# Maturing a Minibinder Against a DUF5063 Domain-Containing Protein

The target is a DUF5063 domain-containing protein from Bacteroidota.

Target sequence: MQEEGTPVHNYVYSSALVEFVRAANAFCAFLEQLKDTEGRTFIVDSVKHLSTVYASIINTGETEPVLESPSEPAVTEQEWSELFQRIAMILGPYNDILRMVDEGEFDRSELVNHTISEDLADIYQELRDFTTIYSRGMEELMNDAAWELKEHFAEHWGAKLLRALQALHLLYVRGIDPGEKE

Starting minibinder, the first template: MSLEERKELKKGAGKLKELRSKVWRLFPYMDPGDFSPEVVELAERTYEKLMRKLEELAEEYEDFPEVVEKVEEVMEKLEEAYEEYLEEVEESQ

Predicted starting complex, target first:
């Protein structure tokens, strides 16, 4: 006889969430493996990964948190910074989002501008923090991490994803290859 | 802790995560240092803006000591990095 799962169990193993976890892990692995990635390949693959992550998170259902404590972080400052710098090196002058997407919202009062590298590193932190907890198989922790991730999606990283995706889309259609002088 | 209080605590932790990455973004600029007057001025304004946002977050979440404590840890690290930056600026002159 098949046993009925709890609401938490049913949520964390729902097909929609499992598909999102697959997309999130693929995105994180793609970024973790950028060592010798060509600039054009990075642009094309980033568009594909971001599109898949966005579509899959939208497909997930809703839940409620059941634990009191916030989820533990996994991505360190060093890991974040190394990824940020690696992406910035790949994109070179094309890393500046203000040049591509948010032309009407220039903030010249800050030392650093919004960049594709910053947005992708932030998304990576959100997704890798979540996938690390999800991989441990403790259902209440998995549930709460998913709730937090979706709250953060609504608050900030969903918009960061769309902003980065729009900039990368423009690079893609213009045939830009950061590693070439043409 | 009520459901709504649990949600609020988790939202506060998320807001801090967002601000902390902006602090992490600033550190490389302060560490290798571009000491032109224009960049030094921008570094000061960026530091002040981040500190103000962290102070506002601590105030917003004053009823959640776990959040406040972590915000203060980030503020302390940012202050220390900025003080080191200012020493390098003075030495460059």
């Amino acid at each position: 006889m098949q046993e009925e799962g709890t609401p938490v169990h049913n949520y964390v193993y729902s097909s929609a969430l499992v598909e999102f976890v697959r997309a999130a892990n693929a995105f994180c692995a793609f970024l973790e493996q950028l060592k010798d990635t060509e600039g054009r390949t990075f642009i094309v693959d980033s568009v594909k990964h971001l599109s898949t992550v966005y579509a899959s998170i939208i497909n997930t259902g809703e839940t409620e948190p059941v634990l009191e404590s916030p989820s533990e972080p996994a991505v360190t400052e060093q890991e974040w910074s190394e990824l940020f710098q690696r992406i910035a090196m790949i994109l070179g002058p094309y890393n500046d989002i203000l040049r591509m997407v948010d032309e009407g919202e220039f903030d010249r009062s800050e030392l650093v501008n919004h960049t594709i590298s910053e947005d992708l590193a932030d998304i990576y932190q959100e997704l890798r923090d979540f996938t690390t907890i999800y991989s441990r198989g403790m259902e209440e922790l998995m549930n709460d991490a998913a709730w937090e991730l979706k709250e953060h999606f609504a608050e900030h990283w969903g918009a960061k994803l769309l902003r980065a995706l729009q900039a990368l889309h423009l690079l893609y259609v213009r045939g830009i290859d950061p590693g070439e002088k043409e | 802790m009520s459901l709504e209080e649990r949600k609020e605590l988790k939202k506060g932790a998320g807001k801090l995560k967002e601000l902390r990455s902006k602090v992490w973004r600033l550190f490389p600029y302060m560490d290798p240092g571009d000491f032109s007057p224009e960049v030094v001025e921008l570094a000061e304004r960026t530091y002040e803006k981040l500190m103000r946002k962290l102070e506002e977050l601590a105030e917003e979440y004053e009823d959640f000591p776990e959040v406040v404590e972590k915000v203060e840890e980030v503020m302390e690290k940012l202050e220390e990095a900025y003080e080191e930056y200012l020493e390098e600026v003075e030495e460059s002159q």

Every structure and every binding outcome described here was computed, and none was measured in a laboratory.

## 1. E18→H

E18→H was predicted to have essentially no effect on binding, so the template stayed as it was. E18 sits on the binder's first helix. There it formed a salt bridge with the target's K160 and a hydrogen bond with the target's H156, which it also packed against, but it lay close to the like-charged D122 of the target. H18 kept only the packing against H156. Elsewhere, the binder's F27 lost its contact with the target's E77. Losing the attraction to K160 and the repulsion from D122 together may have roughly cancelled out.

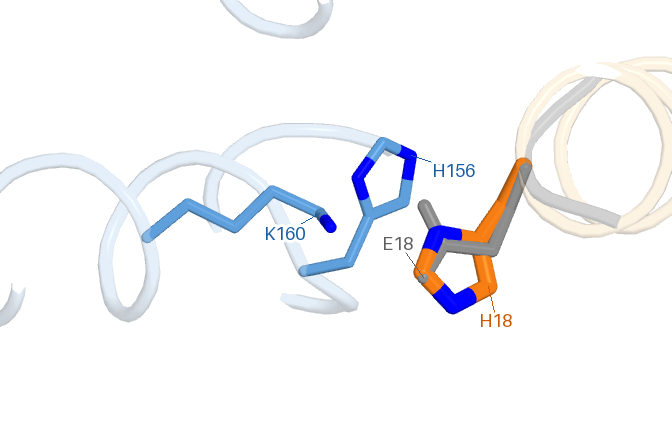
Close-up of E18→H in the binder, with the old side chain in gray, the new one in orange and the target's H156 and K160 in blue. Dashes in these pictures mark polar contacts in a single prediction; the text counts only contacts that most of the models share.

## 2. R6→A, K10→Q, K11→M and R25→K

Affinity after R6→A, K10→Q, K11→M and R25→K was predicted to stand far below that of the template, which was kept. All four positions are on the first helix. R6 had used its side chain to hydrogen-bond to the backbone of the target's V66, and had packed against L67 and E68; A6 only grazed those last two. K10 had made salt bridges with the target's D144 and E148. Q10 replaced them with a single hydrogen bond to E148, and of the two backbone hydrogen bonds K10 had made, to L67 and S69, it kept only the one to S69. M11 moved from the target's W147 to E151, while K25 held every contact R25 had made. The loss of positive charge at 6 and 10 is a plausible cause, though the four substitutions were not separated.

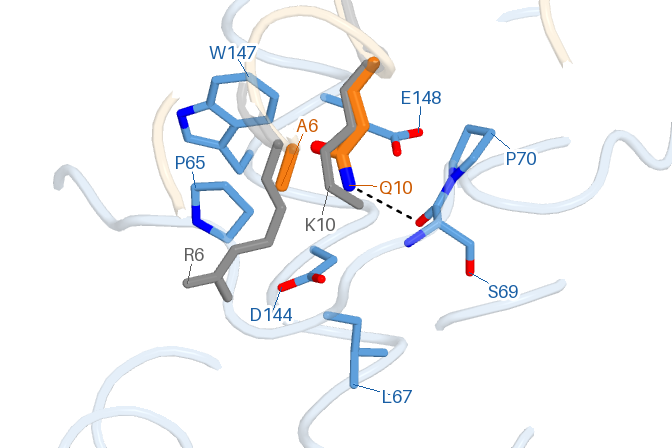
Close-up of R6→A and K10→Q, with the target's P65, L67, S69, P70, D144, W147 and E148.

## 3. R45→L

The likely effect of R45→L, as modelled, was that binding got neither stronger nor weaker, and the template did not change. R45, on the binder's second helix, had made only slight contact with the target's S109. L45 packed against it more fully. Serine is small and polar, so it probably offers a greasy side chain little to gain.

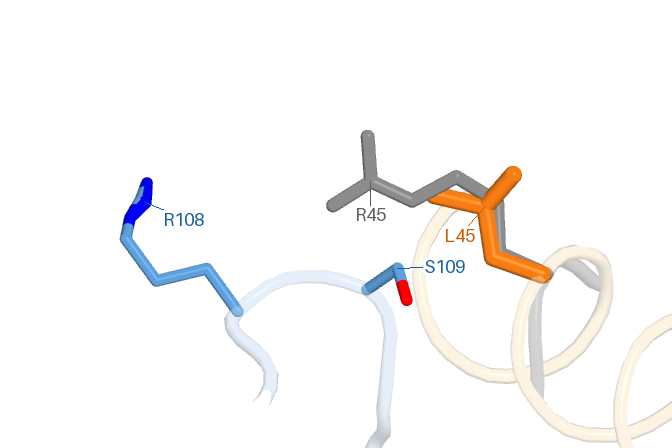
Close-up of R45→L, with the target's R108 and S109.

## 4. L26→F

L26→F was predicted to leave binding about where it was, and the mutant was not carried forward. L26, on the first helix, had lightly touched the target's L111. The larger, aromatic F26 packed against that leucine, and the binder's E18 gained a contact with the target's K160. Both changes look favorable, and the contacts do not explain why they brought no predicted gain.

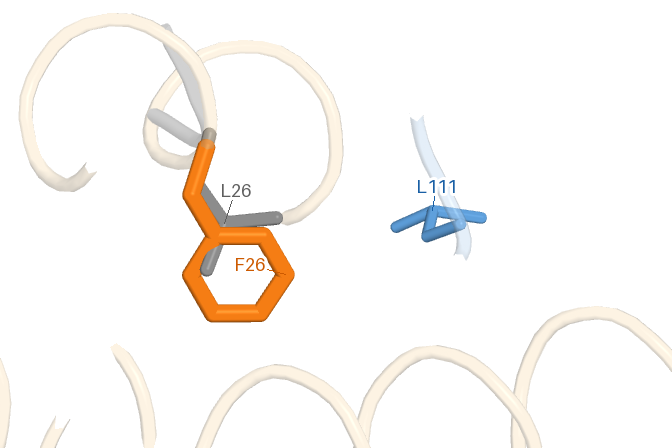
Close-up of L26→F, with the target's L111.

## 5. T46→A

Affinity after T46→A was predicted to stand level with that of the template, which remained in place. The side chain of T46, on the second helix, had hydrogen-bonded to the backbone of the target's L111. A46 cannot do that, but it packed against L111 instead. Nearby, the binder's K49 lost its packing against the target's E110. The small hydrophobic contact may have made up for the lost hydrogen bond, or that bond may have counted for little.

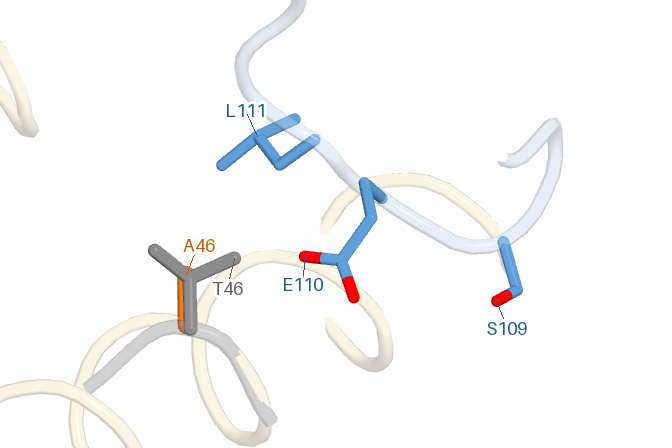
Close-up of T46→A, with the target's S109, E110 and L111.

## 6. R6→Y, K7→Y, L9→V and K77→S

The likely effect of R6→Y, K7→Y, L9→V and K77→S was that binding got much weaker, by the model's estimate, and the template stood. The mutant could not be placed on the target with any confidence, so its new contacts cannot be described. In the template, R6 hydrogen-bonded to the backbone of the target's V66, K7 formed a salt bridge with E64 and packed against P65 and W147, and L9 packed against P70. K77, on the third helix, had no steady contact to lose. Tyrosine carries no positive charge to pair with E64, which may have contributed, but the group does not show which substitution did the damage.

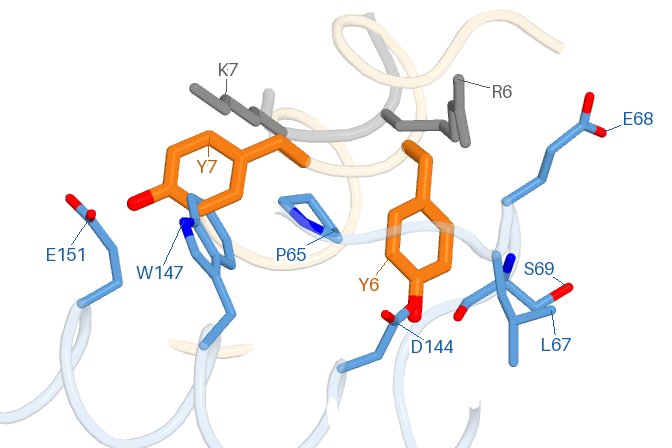
Close-up of R6→Y and K7→Y, laid onto the earlier design's pose, with the target's P65, L67, E68, S69, D144, W147 and E151.

## 7. R45→E, T46→A, E66→V and E73→K

Together, R45→E, T46→A, E66→V and E73→K were predicted to have no real effect on binding, and the template was retained. The first two lie on the binder's second helix, the others on its third. R45 had grazed the target's S109, and the binder's E66 had grazed the target's P70; both touches disappeared. T46 gave up its hydrogen bond to the backbone of L111, and this time A46 found no steady contact in return. Residue 73 touched nothing before or after. Elsewhere, the binder's L3 gained a contact with the target's E64, while R25 lost its hydrogen bond to the backbone of N113 and K49 its packing against E110. These four positions probably contribute little, since even reversing the charge at two of them cost nothing overall.

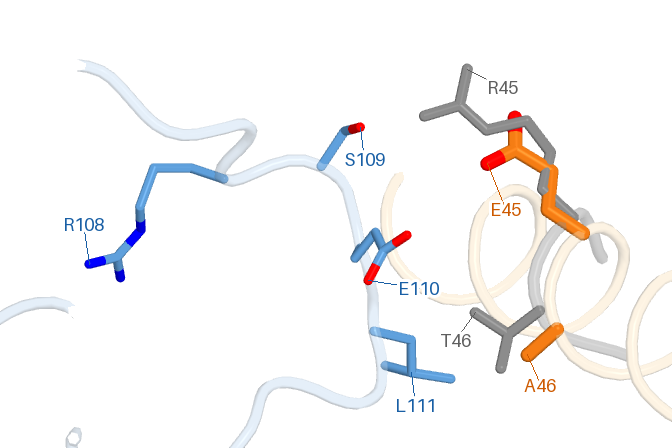
Close-up of R45→E and T46→A, with the target's R108, S109, E110 and L111.

## 8. L9→K, K17→R, S21→R and T46→V

Affinity after L9→K, K17→R, S21→R and T46→V was predicted to stand far below that of the template, which was kept. L9 had packed against the target's P70; K9 only brushed E68. R17 held K17's salt bridge with D129 and added one with E126, plus a hydrogen bond to H152. S21 had packed against the target's W80 and hydrogen-bonded to D122. R21 lost both and turned to Q125 and E126. V46 lost the hydrogen bond to the backbone of L111. The disturbance spread to the binder's M1 and R6, each of which lost a hydrogen bond to the target. New charge pairs evidently did not rescue this mutant in the model; the bulk of arginine in place of a small serine may be part of the reason.

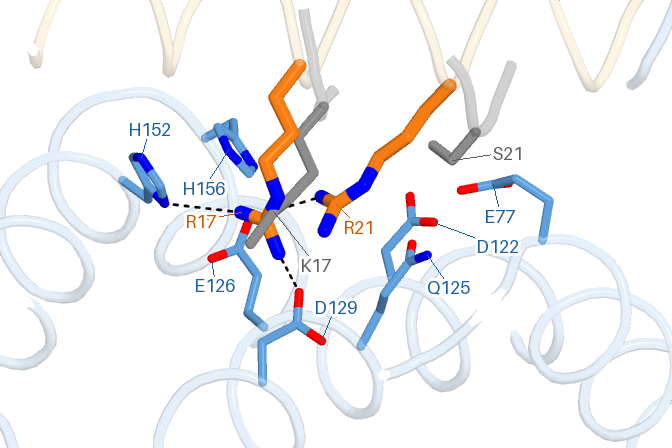
Close-up of K17→R and S21→R, with the target's E77, D122, Q125, E126, D129, H152 and H156.

## 9. A13→Q, K17→N, W24→R and R45→T

The likely effect of A13→Q, K17→N, W24→R and R45→T was that binding got much weaker, again as a prediction, and the template was unchanged. No trustworthy placement emerged for this mutant. In the template, W24 packed against the target's T76, E77, W80 and Q125, A13 packed against P70, and K17 packed against Q125 and paired with D129. R45 made only a slight touch. Arginine lacks tryptophan's broad aromatic surface, so W24→R is a reasonable suspect, but K17→N also removed a charge, and the substitutions came as a set.

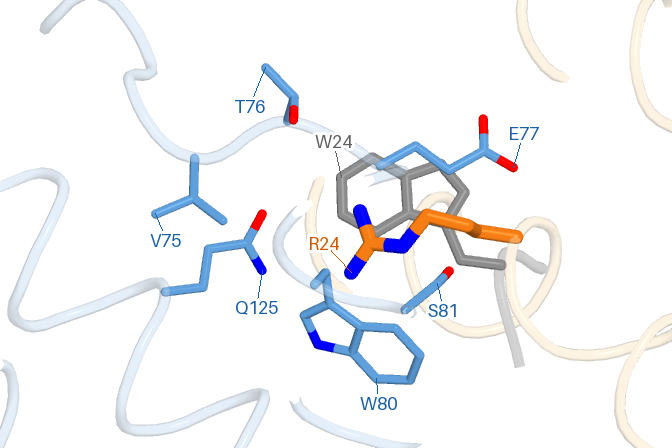
Close-up of W24→R, laid onto the earlier design's pose, with the target's V75, T76, E77, W80, S81 and Q125.

## 10. R45→F

R45→F was predicted to have next to no effect on binding, and the template stayed. As with leucine at this position, F45 packed against the target's S109, which R45 had barely reached. The binder's E18 also picked up a contact with K160. A bigger hydrophobic side chain probably gains little from a lone small, polar serine.

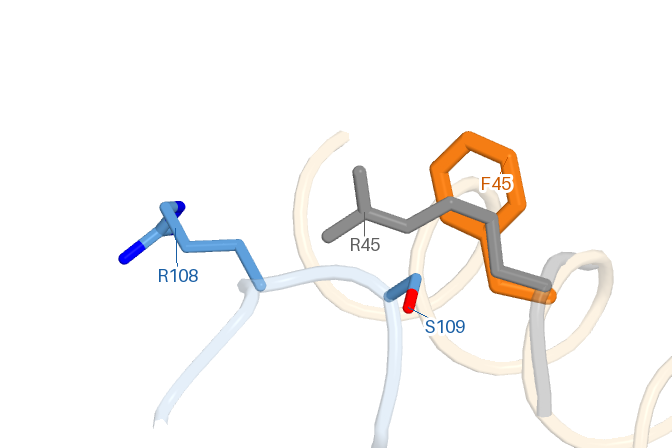
Close-up of R45→F, with the target's R108 and S109.

## 11. L42→V

Affinity after L42→V was predicted to stand level with that of the template, so nothing was carried forward. L42, on the second helix, packed against the target's L111, and the shorter V42 did the same. Elsewhere, R25 lost its hydrogen bond to the backbone of N113, and the binder's Y29 lost its contact with V112. Keeping a hydrophobic contact with L111 was probably enough to hold binding steady.

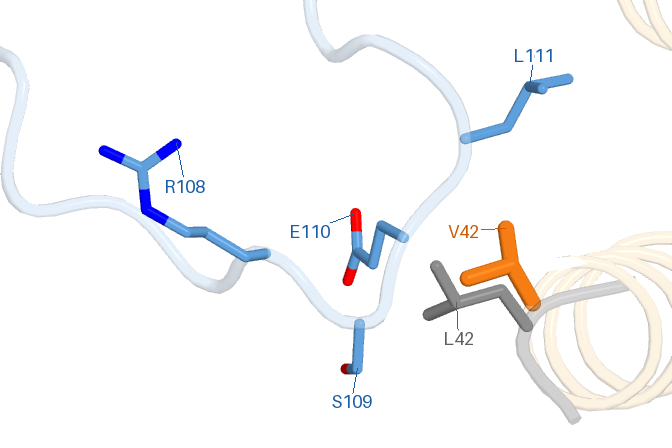
Close-up of L42→V, with the target's R108, S109, E110 and L111.

## 12. L9→V

The likely effect of L9→V, in the computation, was that binding got neither stronger nor weaker, and the template was left alone. V9 packed against the target's P70 just as L9 had. Both side chains are hydrophobic, which is probably what this proline needs. The result also makes L9→V a less likely culprit in the sixth mutant.

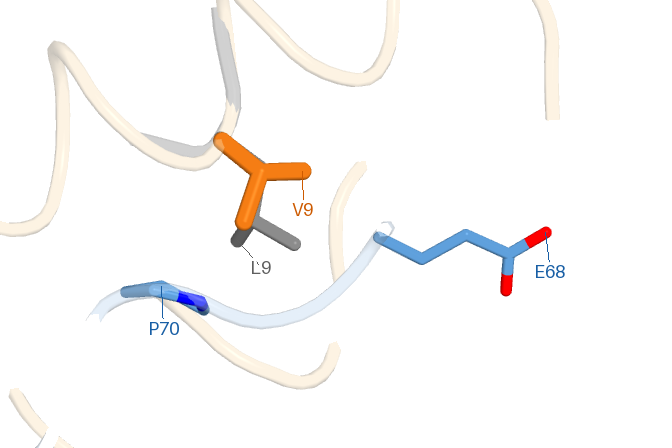
Close-up of L9→V, with the target's E68 and P70.

## 13. R6→W, K10→Y, L42→V and R45→L

In combination, R6→W, K10→Y, L42→V and R45→L were predicted to weaken binding greatly, and the template held. Once more the mutant had no reliable placement. L42→V and R45→L had each been neutral alone, so suspicion falls on the other two, although the combination cannot prove it. R6 and K10 both hydrogen-bonded to the target's backbone, and K10 paired with the acidic D144 and E148. Neither tryptophan nor tyrosine carries a charge to replace that pairing.

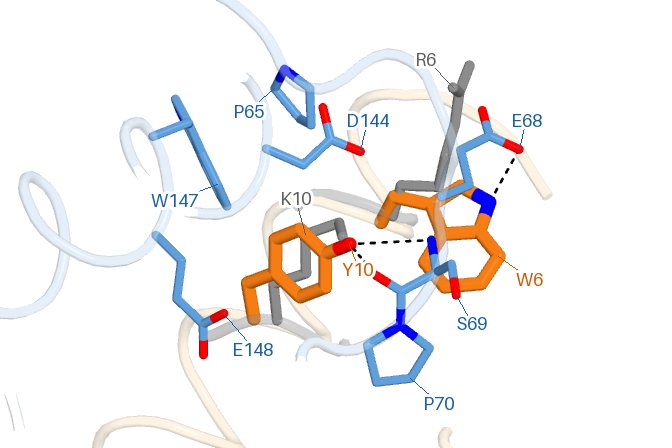
Close-up of R6→W and K10→Y, with the target's P65, E68, S69, P70, D144, W147 and E148.

## 14. P28→I

Affinity after P28→I was predicted to stand above that of the template, and this mutant became the new template. P28, near the end of the first helix, had only grazed the target's Q85. I28 packed against W80, S81 and F84. The binder's E18 gained a contact with K160, while Y29 lost one with V112. As the only substitution, P28→I can be credited with the predicted gain, probably because it set a larger hydrophobic side chain against two aromatic residues.

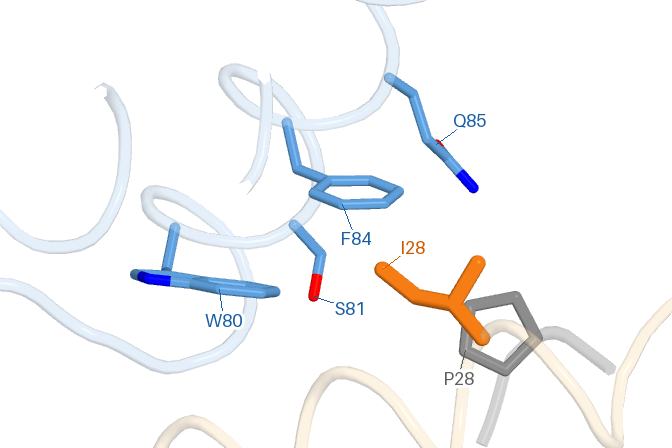
Close-up of P28→I, with the target's W80, S81, F84 and Q85.

## 15. E18→H, F27→R, L42→F and R45→E

The likely effect of E18→H, F27→R, L42→F and R45→E, added to I28, was that binding got stronger, as predicted, and the mutant replaced the template. H18 gave up E18's salt bridge with the target's K160 but hydrogen-bonded to it, and still packed against H156. R27 kept F27's packing against E77 and added a salt bridge. F42 only grazed L111, where L42 had packed, and residue 45 had no steady contact before or after. K49 lost its packing against E110. The new charge pair with E77 is the clearest gain and may explain the result, but no mutant tested it alone.

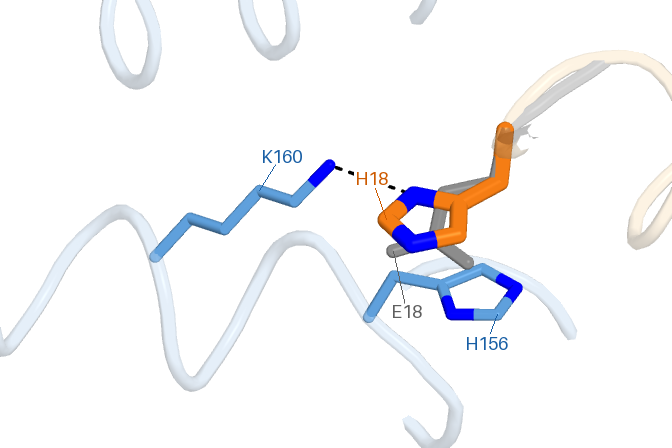
Close-up of E18→H, with the target's H156 and K160.

## The final template

The best design overall was this last mutant, which carried E18→H, F27→R, P28→I, L42→F and R45→E and was predicted to bind better than the starting design.

Final sequence: MSLEERKELKKGAGKLKHLRSKVWRLRIYMDPGDFSPEVVEFAEETYEKLMRKLEELAEEYEDFPEVVEKVEEVMEKLEEAYEEYLEEVEESQ

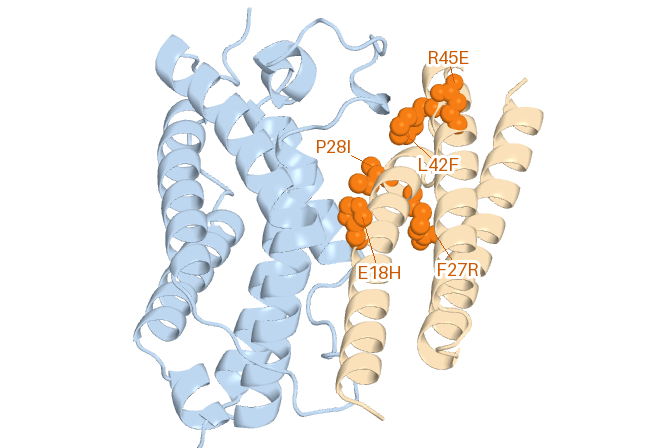
The whole final complex, with the target in pale blue, the binder in pale orange and the side chains that differ from the start as orange spheres.

## What this target asks of a binder

The predictions favor a binder whose first helix carries the interface. At its start, they favor long, positively charged side chains at 6, 7 and 10, which reach the target's backbone around V66 to S69 and its acidic E64, D144 and E148. Every mutant that replaced R6 fell far behind, though always in company with other substitutions. Position 9 suits a modest hydrophobic side chain against P70; valine served as well as leucine, while lysine appeared only in a much weaker group.

Further along, K17 faces acidic D129, S21 is a small residue beside W80, and W24 lays an aromatic surface over T76, E77 and W80. Changes at these positions occurred only in mutants predicted to be far worse, so keeping them is the cautious choice. Position 28 gives the clearest lesson: a hydrophobic isoleucine near S81 and F84 was favored over proline. An arginine at 27, facing E77, looks promising but was never isolated, and position 18 tolerated histidine beside H156 and K160.

The second helix matters less. Positions 42, 45 and 46 accepted several changes with little predicted effect, so added bulk there is a poor place to seek gains. What the predictions warn against most is giving up positive charge near the target's acidic residues, or trading several first-helix contacts at once.